Designing a minibinder against archease

The target is archease from Methanomicrobiaceae: MPFSEQEHTADVLMHVCGATEKALFEESARALFSIMFPSSGEGNVSIRFSLTENDKNHMLHEFLSEILFYAEVECVALCRAEVIFTSSGLTAELFGEPFNREKHAGGTEVKGVSLSGMEITRTDEGWCTLVLFDV

The starting binder is a 78-residue minibinder: SLERVRQLKRNIRYLIGQIREAIAASGKKTPEYDSILEALAAAERELDEPSDEELEAGALARIEGAFARKLDKVRAAN

The two are predicted to dock like this:
Amino acid sequence: MPFSEQEHTADVLMHVCGATEKALFEESARALFSIMFPSSGEGNVSIRFSLTENDKNHMLHEFLSEILFYAEVECVALCRAEVIFTSSGLTAELFGEPFNREKHAGGTEVKGVSLSGMEITRTDEGWCTLVLFDV
Amino acid sequence: SLERVRQLKRNIRYLIGQIREAIAASGKKTPEYDSILEALAAAERELDEPSDEELEAGALARIEGAFARKLDKVRAAN
Repeated sequence: MPFSEQEHTADVLMHVCGATEKALFEESARALFSIMFPSSGEGNVSIRFSLTENDKNHMLHEFLSEILFYAEVECVALCRAEVIFTSSGLTAELFGEPFNREKHAGGTEVKGVSLSGMEITRTDEGWCTLVLFDV
Repeated sequence: SLERVRQLKRNIRYLIGQIREAIAASGKKTPEYDSILEALAAAERELDEPSDEELEAGALARIEGAFARKLDKVRAAN
């Protein structure tokens, strides 16, 4: 037969909530870290970066996308994020430890974060959105 | 293989240069670009470190991809 179904990893869809928009961003990062670095912990690594973006949905998308970039190029396993919103976007600090292949080998590569379906809404649970991670 | 590692490092150095050029050509001086430039400098320092050939190749391929996507994004923004 000229074709066959191939094995592939299904994308990961998360429902994320926080009591504040700041908490929502920080919890969204924690969801991402749970996929990429399920065994990570605090160490002596921190990474700081800034974003310019006015739309909160696009800002969350860019925030998570930048985490992917910095984690990969800095070779670090992250476990926590802190966010401060600014007049033009946000600043973020990411915390973790140097990537160690024996400790962190159980994680899943995240290729991207989808903007599709990302809509931050106020609910009884706080500020919530769906986040789709492409793995 | 040592040849694959050398090629990946060469590609990454090329991409770092292209990102620097794209940022400079933009004429923008933002905290976001400062963060990117700092990450580029750190990556250059890491490229000079000796490492396990097999593990290095896998990690380098992911870094190459991350920088290629960053270059596209910087160009698209400008």

Every structure here is computed, and every change in binding is a prediction rather than a measurement.

Trial 1. With the starting design as the incumbent, or best design so far, what does A39Q in the binder's helix 2 do?

Result: Predicted affinity is much lower. A39 packs against target Y70, whereas the glutamine variant cannot be placed on the target with confidence. The longer side chain may not fit this binding arrangement, though without a reliable structure that is a guess.

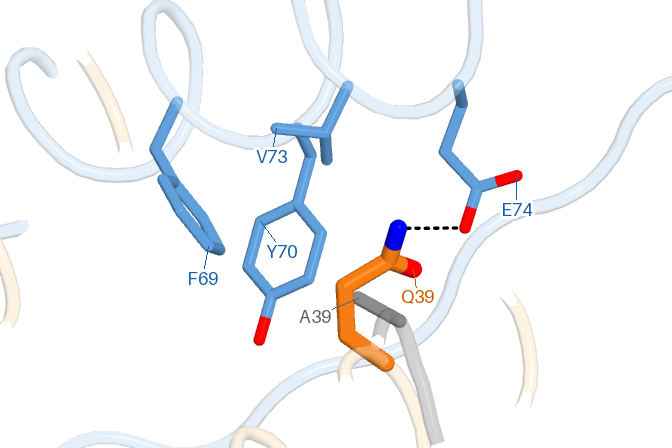
A39Q near target F69, Y70, V73 and E74, with the old side chain gray, the new one orange and target residues blue. The close-ups each come from a single predicted structure, whose polar contacts are dashed; the text follows the consensus of the predictions, so the two can differ.

Trial 2. How do I63H, A66W and K73F, all in helix 3, fare together?

Result: The variant ranks far lower, and its position on the target is uncertain. In the incumbent, I63 rests on target V73, A66 grazes target F69, E72 and V73, and K73 forms salt bridges with target E62 and E66. Added polarity, added bulk or lost charge could each be responsible.

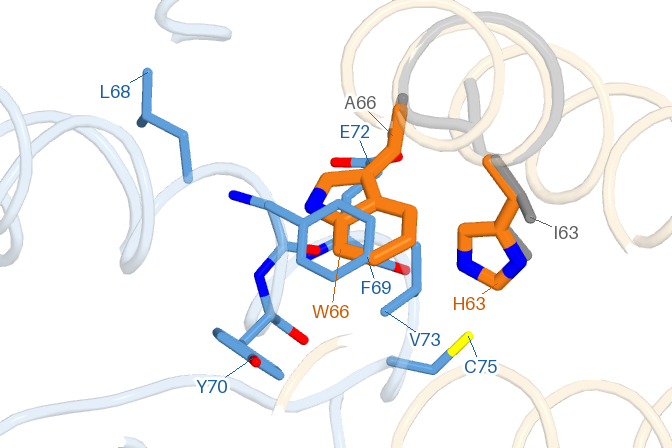
A66W and I63H laid onto the incumbent's pose, near target F69, E72 and V73.

Trial 3. What follows from removing a hydroxyl in helix 2 with S35A?

Result: The mutation is predicted to diminish binding sharply. S35 lies against target F49, while the alanine meets target Y70 instead, and binder K73 loses its salt bridge to target E62. The serine may help set how the helix sits on the target's strand.

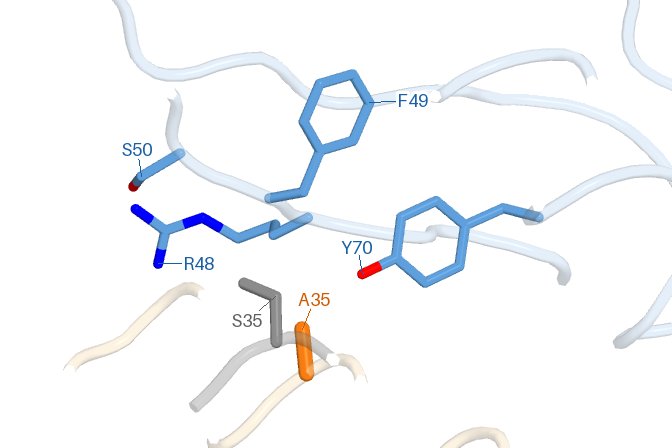
S35A with target R48, F49, S50 and Y70.

Trial 4. What if A39Q is combined with E46F, also in helix 2, and P50F in the following loop?

Result: Predicted affinity is much higher, and this variant becomes the incumbent. E46 and P50 had no lasting contact with the target, but F46 now covers target V73 and C75, and F50 also leans on C75. Q39 hydrogen bonds to target E66 and Y70 and packs against F69 and Y70.

The binder also shifts. Its E32 moves away from the like charge of target E66, approaches target E62 and gains a hydrogen bond to target T52, while binder R62 and F67 stop packing on target E72 and V73, respectively. Since A39Q alone ranks far lower, a plausible reading is that the phenylalanines bury a nonpolar patch and favor an arrangement that suits glutamine. Their separate contributions are unknown.

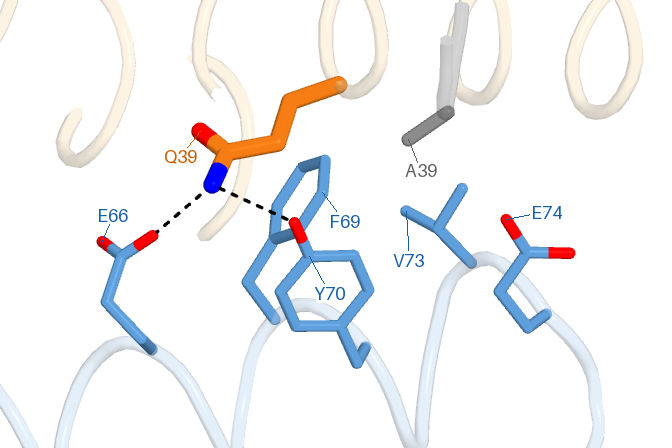
A39Q with target E66, F69, Y70, V73 and E74.

Trial 5. How does F67E in helix 3 compare with the new incumbent?

Result: It is expected to hurt badly. F67 packs against target F69, which the glutamate hardly reaches, and binder K70 loses its salt bridge to target E66. An acid is probably a poor substitute for an aromatic ring on a surface already rich in glutamates.

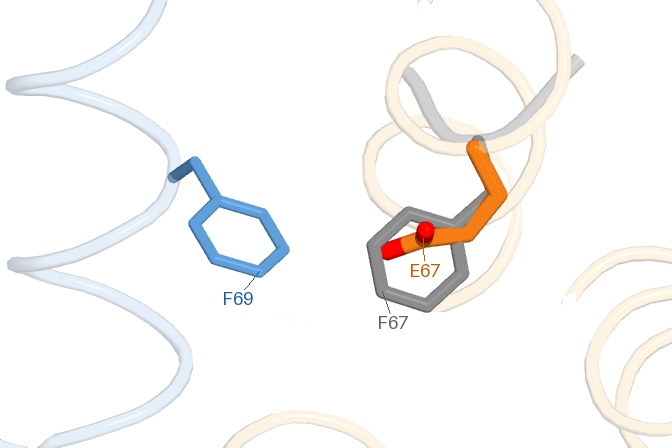
F67E beside target F69.

Trial 6. What is the effect of E32Q, E38R and F46I along helix 2?

Result: The set is predicted to be very harmful. Q32 stays against target L51 and T52 but lacks the glutamate's hydrogen bonds to T52. R38 only brushes target R48, where E38 had no stable contact. I46 keeps target V73 but not C75, and binder F50 lets go of C75 too. Losses at both ends of the helix may add up.

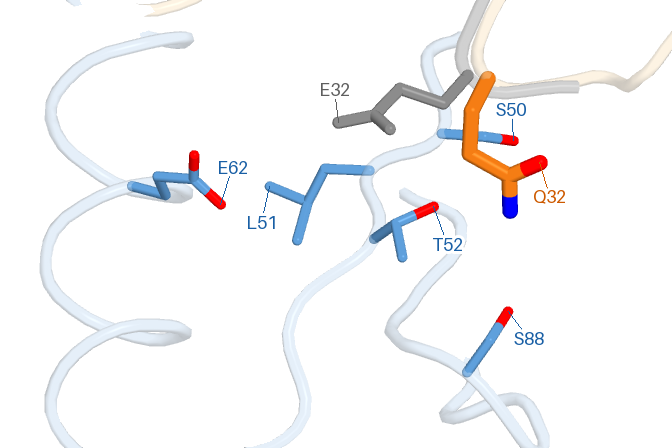
E32Q with target S50, L51, T52 and E62.

Trial 7. What happens with K70L in helix 3?

Result: Predicted affinity falls steeply. K70 forms a salt bridge with target E66, and the leucine variant has no dependable placement. Leucine cannot pair with a carboxylate, which suggests that positive charge matters here.

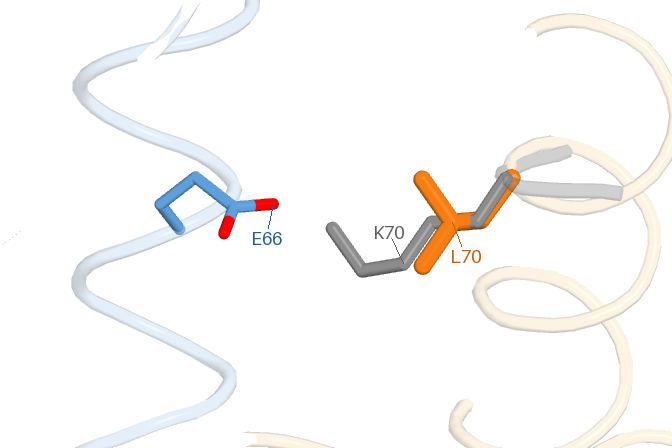
K70L laid onto the incumbent's pose, beside target E66.

Trial 8. How does A41D, which adds an acid to helix 2, turn out?

Result: It is predicted to be harmless, ranking about level with the incumbent, which is kept. Neither alanine nor aspartate makes a persistent contact with the target, so the charge presumably has little to disturb.

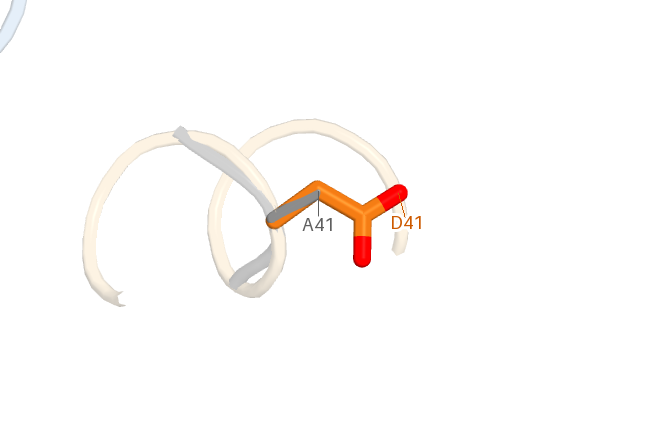
A41D, with no target residue close enough to be drawn.

Trial 9. What does an aromatic side chain do at position 39, as in Q39Y?

Result: The design ranks far lower. Y39 still hydrogen bonds to target E66 and packs against F69 and Y70, adding some packing on E66, but the hydrogen bond to target Y70 is gone. In this arrangement, a flexible amide seems to serve both polar partners better than a rigid ring does.

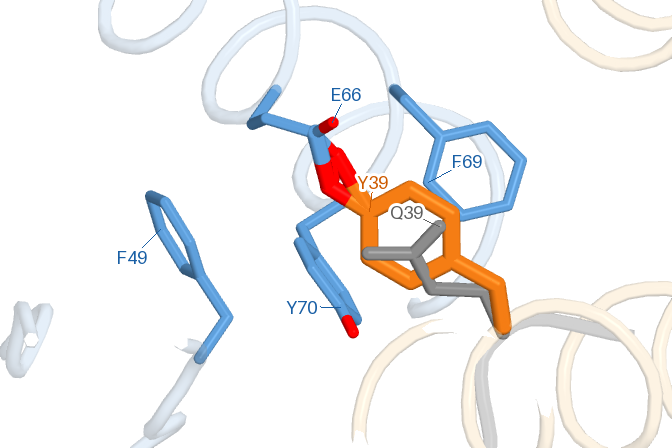
Q39Y with target F49, E66, F69 and Y70.

Trial 10. What does E32Q do on its own?

Result: Predicted affinity is lower, though less drastically than in trial 6. Glutamine removes the like-charge pairing with target E62, but also loses the hydrogen bonds to target T52, including one to its backbone. Binder R62 gives up its salt bridge to target E72, and I63 trades target V73 for F69. Despite new polar contacts from binder R62 and K73, the carboxylate's hydrogen bonds appear to be worth the nearby repulsion.

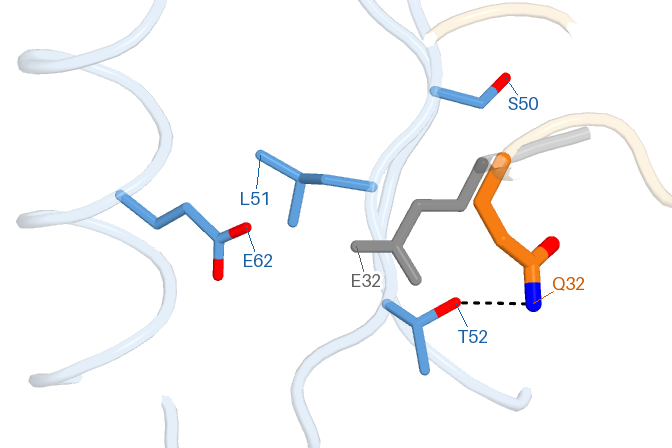
E32Q beside target S50, L51, T52 and E62.

Trial 11. How do Q39A and F46Q in helix 2 fare with K70R in helix 3?

Result: Together they are predicted to diminish binding greatly. A39 touches only target Y70, without the glutamine's hydrogen bonds, and Q46 leaves target V73 and C75. R70 preserves the salt bridge to target E66 and adds packing on F69. The binder shifts, with E32 back near target E66 and R45 parted from target E74. This looks like a partial undoing of trial 4, and says little about arginine itself.

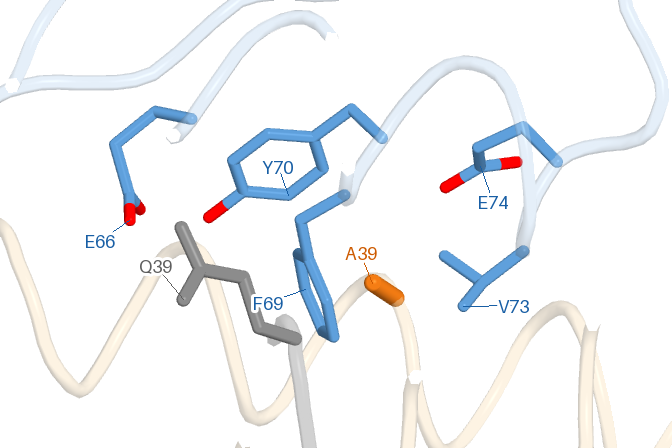
Q39A with target E66, F69, Y70, V73 and E74.

Trial 12. What comes of P31S, S35T and Q39F, all in helix 2?

Result: The variant ranks much lower and has no trustworthy binding geometry. In the incumbent, P31 skims target S50, S35 hydrogen bonds to that residue's backbone, and Q39 bonds to target E66 and Y70. Phenylalanine cannot replace those side-chain hydrogen bonds, and threonine's methyl may crowd the strand, but the effects cannot be separated.

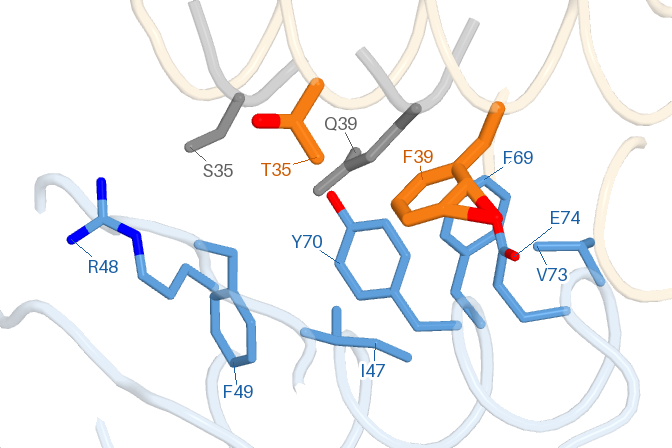
Q39F and S35T near target R48, F49, F69 and Y70.

Trial 13. What about F46E in helix 2 with A59V and K70M in helix 3?

Result: The combination is expected to hurt severely, and the modelled complex is unreliable. F46E puts a charge where a ring covered target V73 and C75, A59V enlarges a residue already against target E72, and K70M removes a charged partner of target E66. Any of these could contribute.

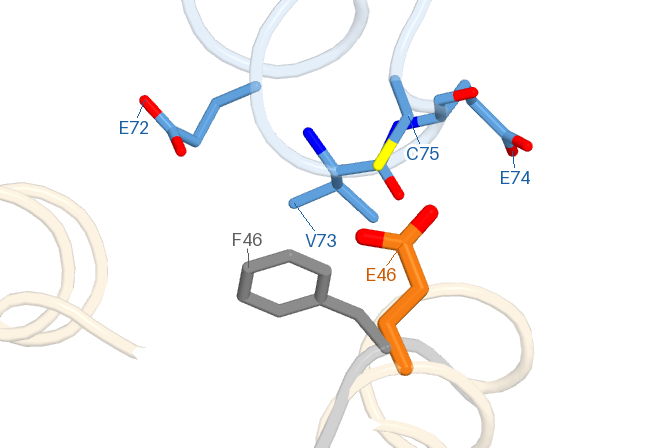
F46E laid onto the incumbent's pose, near target E72, V73, E74 and C75.

Trial 14. What does A42N in helix 2 do?

Result: Predicted affinity is far lower. A42 only just reaches target V73 and E74, whereas N42 hydrogen bonds to E74, so the contacts do not explain the drop. Asparagine's poor fit to helices is one possibility.

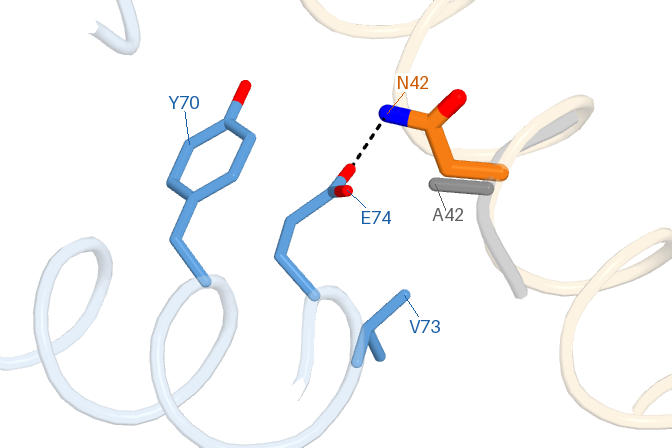
A42N with target Y70, V73 and E74.

Trial 15. How do E32F and A42V in helix 2 fare alongside F50M in the loop?

Result: They are predicted to be strongly harmful. F32 retains packing on target L51 and T52 but cannot make the glutamate's hydrogen bonds. V42 presses more closely on target V73 and E74, while M50 loses target C75 and binder I63 loses target V73. The new packing apparently does not offset these losses.

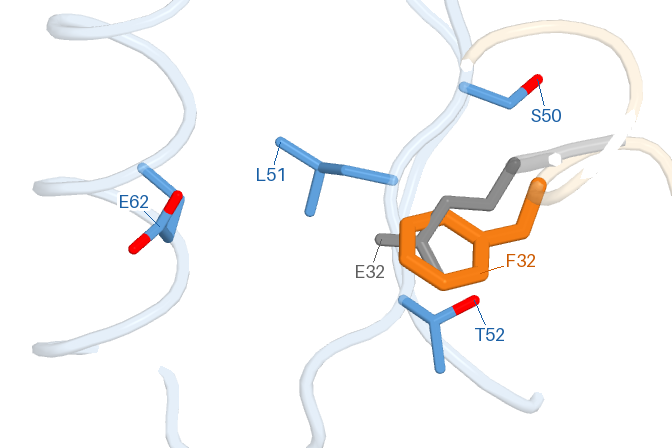
E32F with target S50, L51, T52 and E62.

Trial 16. What is the effect of A66H in helix 3?

Result: It is predicted to boost binding, and the variant becomes the incumbent. A66 had no consistent contact, but H66 packs against target F69, and binder K70 gains a second salt bridge, to target E62. The imidazole probably suits this spot because it can lie against an aromatic ring while remaining polar beside acids. The tryptophan of trial 2 came with other mutations and an earlier incumbent, so it offers no direct comparison.

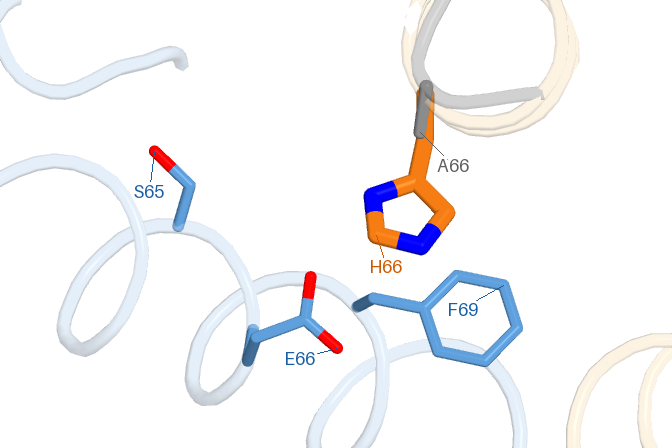
A66H with target S65, E66 and F69.

Trial 17. What do E32R, E38S and F46M in helix 2 do to this incumbent?

Result: The variant ranks far lower. R32 touches target T52 without hydrogen bonding to it, and forms no salt bridge with target E62. S38 loses a faint contact with target R48, M46 reaches target V73 but not C75, and binder K73 loses its bond to the backbone of target T52. As in trial 6, both ends of the helix seem less well anchored.

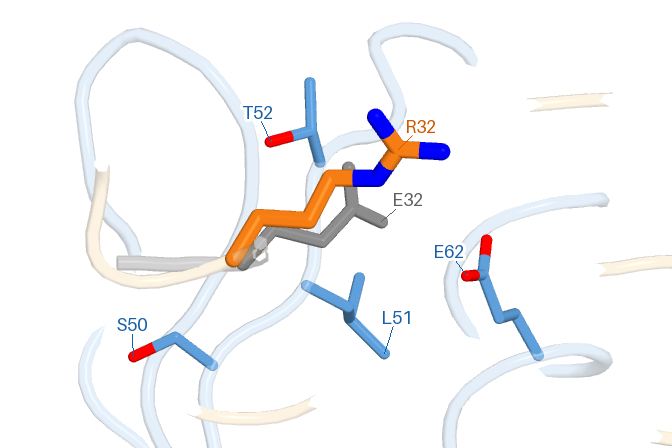
E32R with target S50, L51, T52 and E62.

The best design overall is that of trial 16, carrying A39Q, E46F, P50F and A66H. It ranks far higher than the start, and its predicted interface is confident.

Its sequence is: SLERVRQLKRNIRYLIGQIREAIAASGKKTPEYDSILEQLAAAERFLDEFSDEELEAGALARIEGHFARKLDKVRAAN

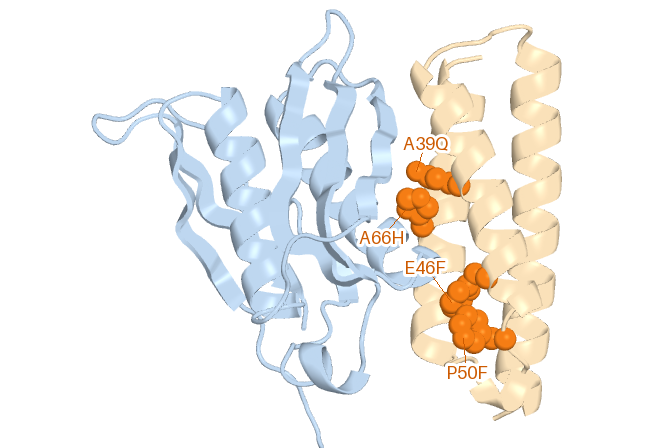
The final complex, with the target pale blue, the binder pale orange and side chains that differ from the start as orange spheres.

For this target, the predictions favor nonpolar packing bordered by specific polar contacts. Binder F46, F50 and I63 cover target V73 and C75, while H66 and F67 rest on target F69. Glutamine at 39, in company with F46 and F50, links target E66 and Y70. Along the target's strand, the models prefer serine at binder position 35 for the backbone of S50, and glutamate at 32 for T52.

The target's acids are met by basic binder residues: K70 pairs with E62 and E66, K73 with E62, R62 with E72 and E109, and R45 with E74. Of these, only K70 is tested alone.

The predictions argue against an acid at binder position 67, an uncharged side chain at 70, aromatic rings at 39, asparagine at 42, and replacing E32 or S35. Replacing F46 or F50 also looks unfavorable, although that evidence comes only from combined mutations. Position 41, away from the interface, is predicted to tolerate aspartate.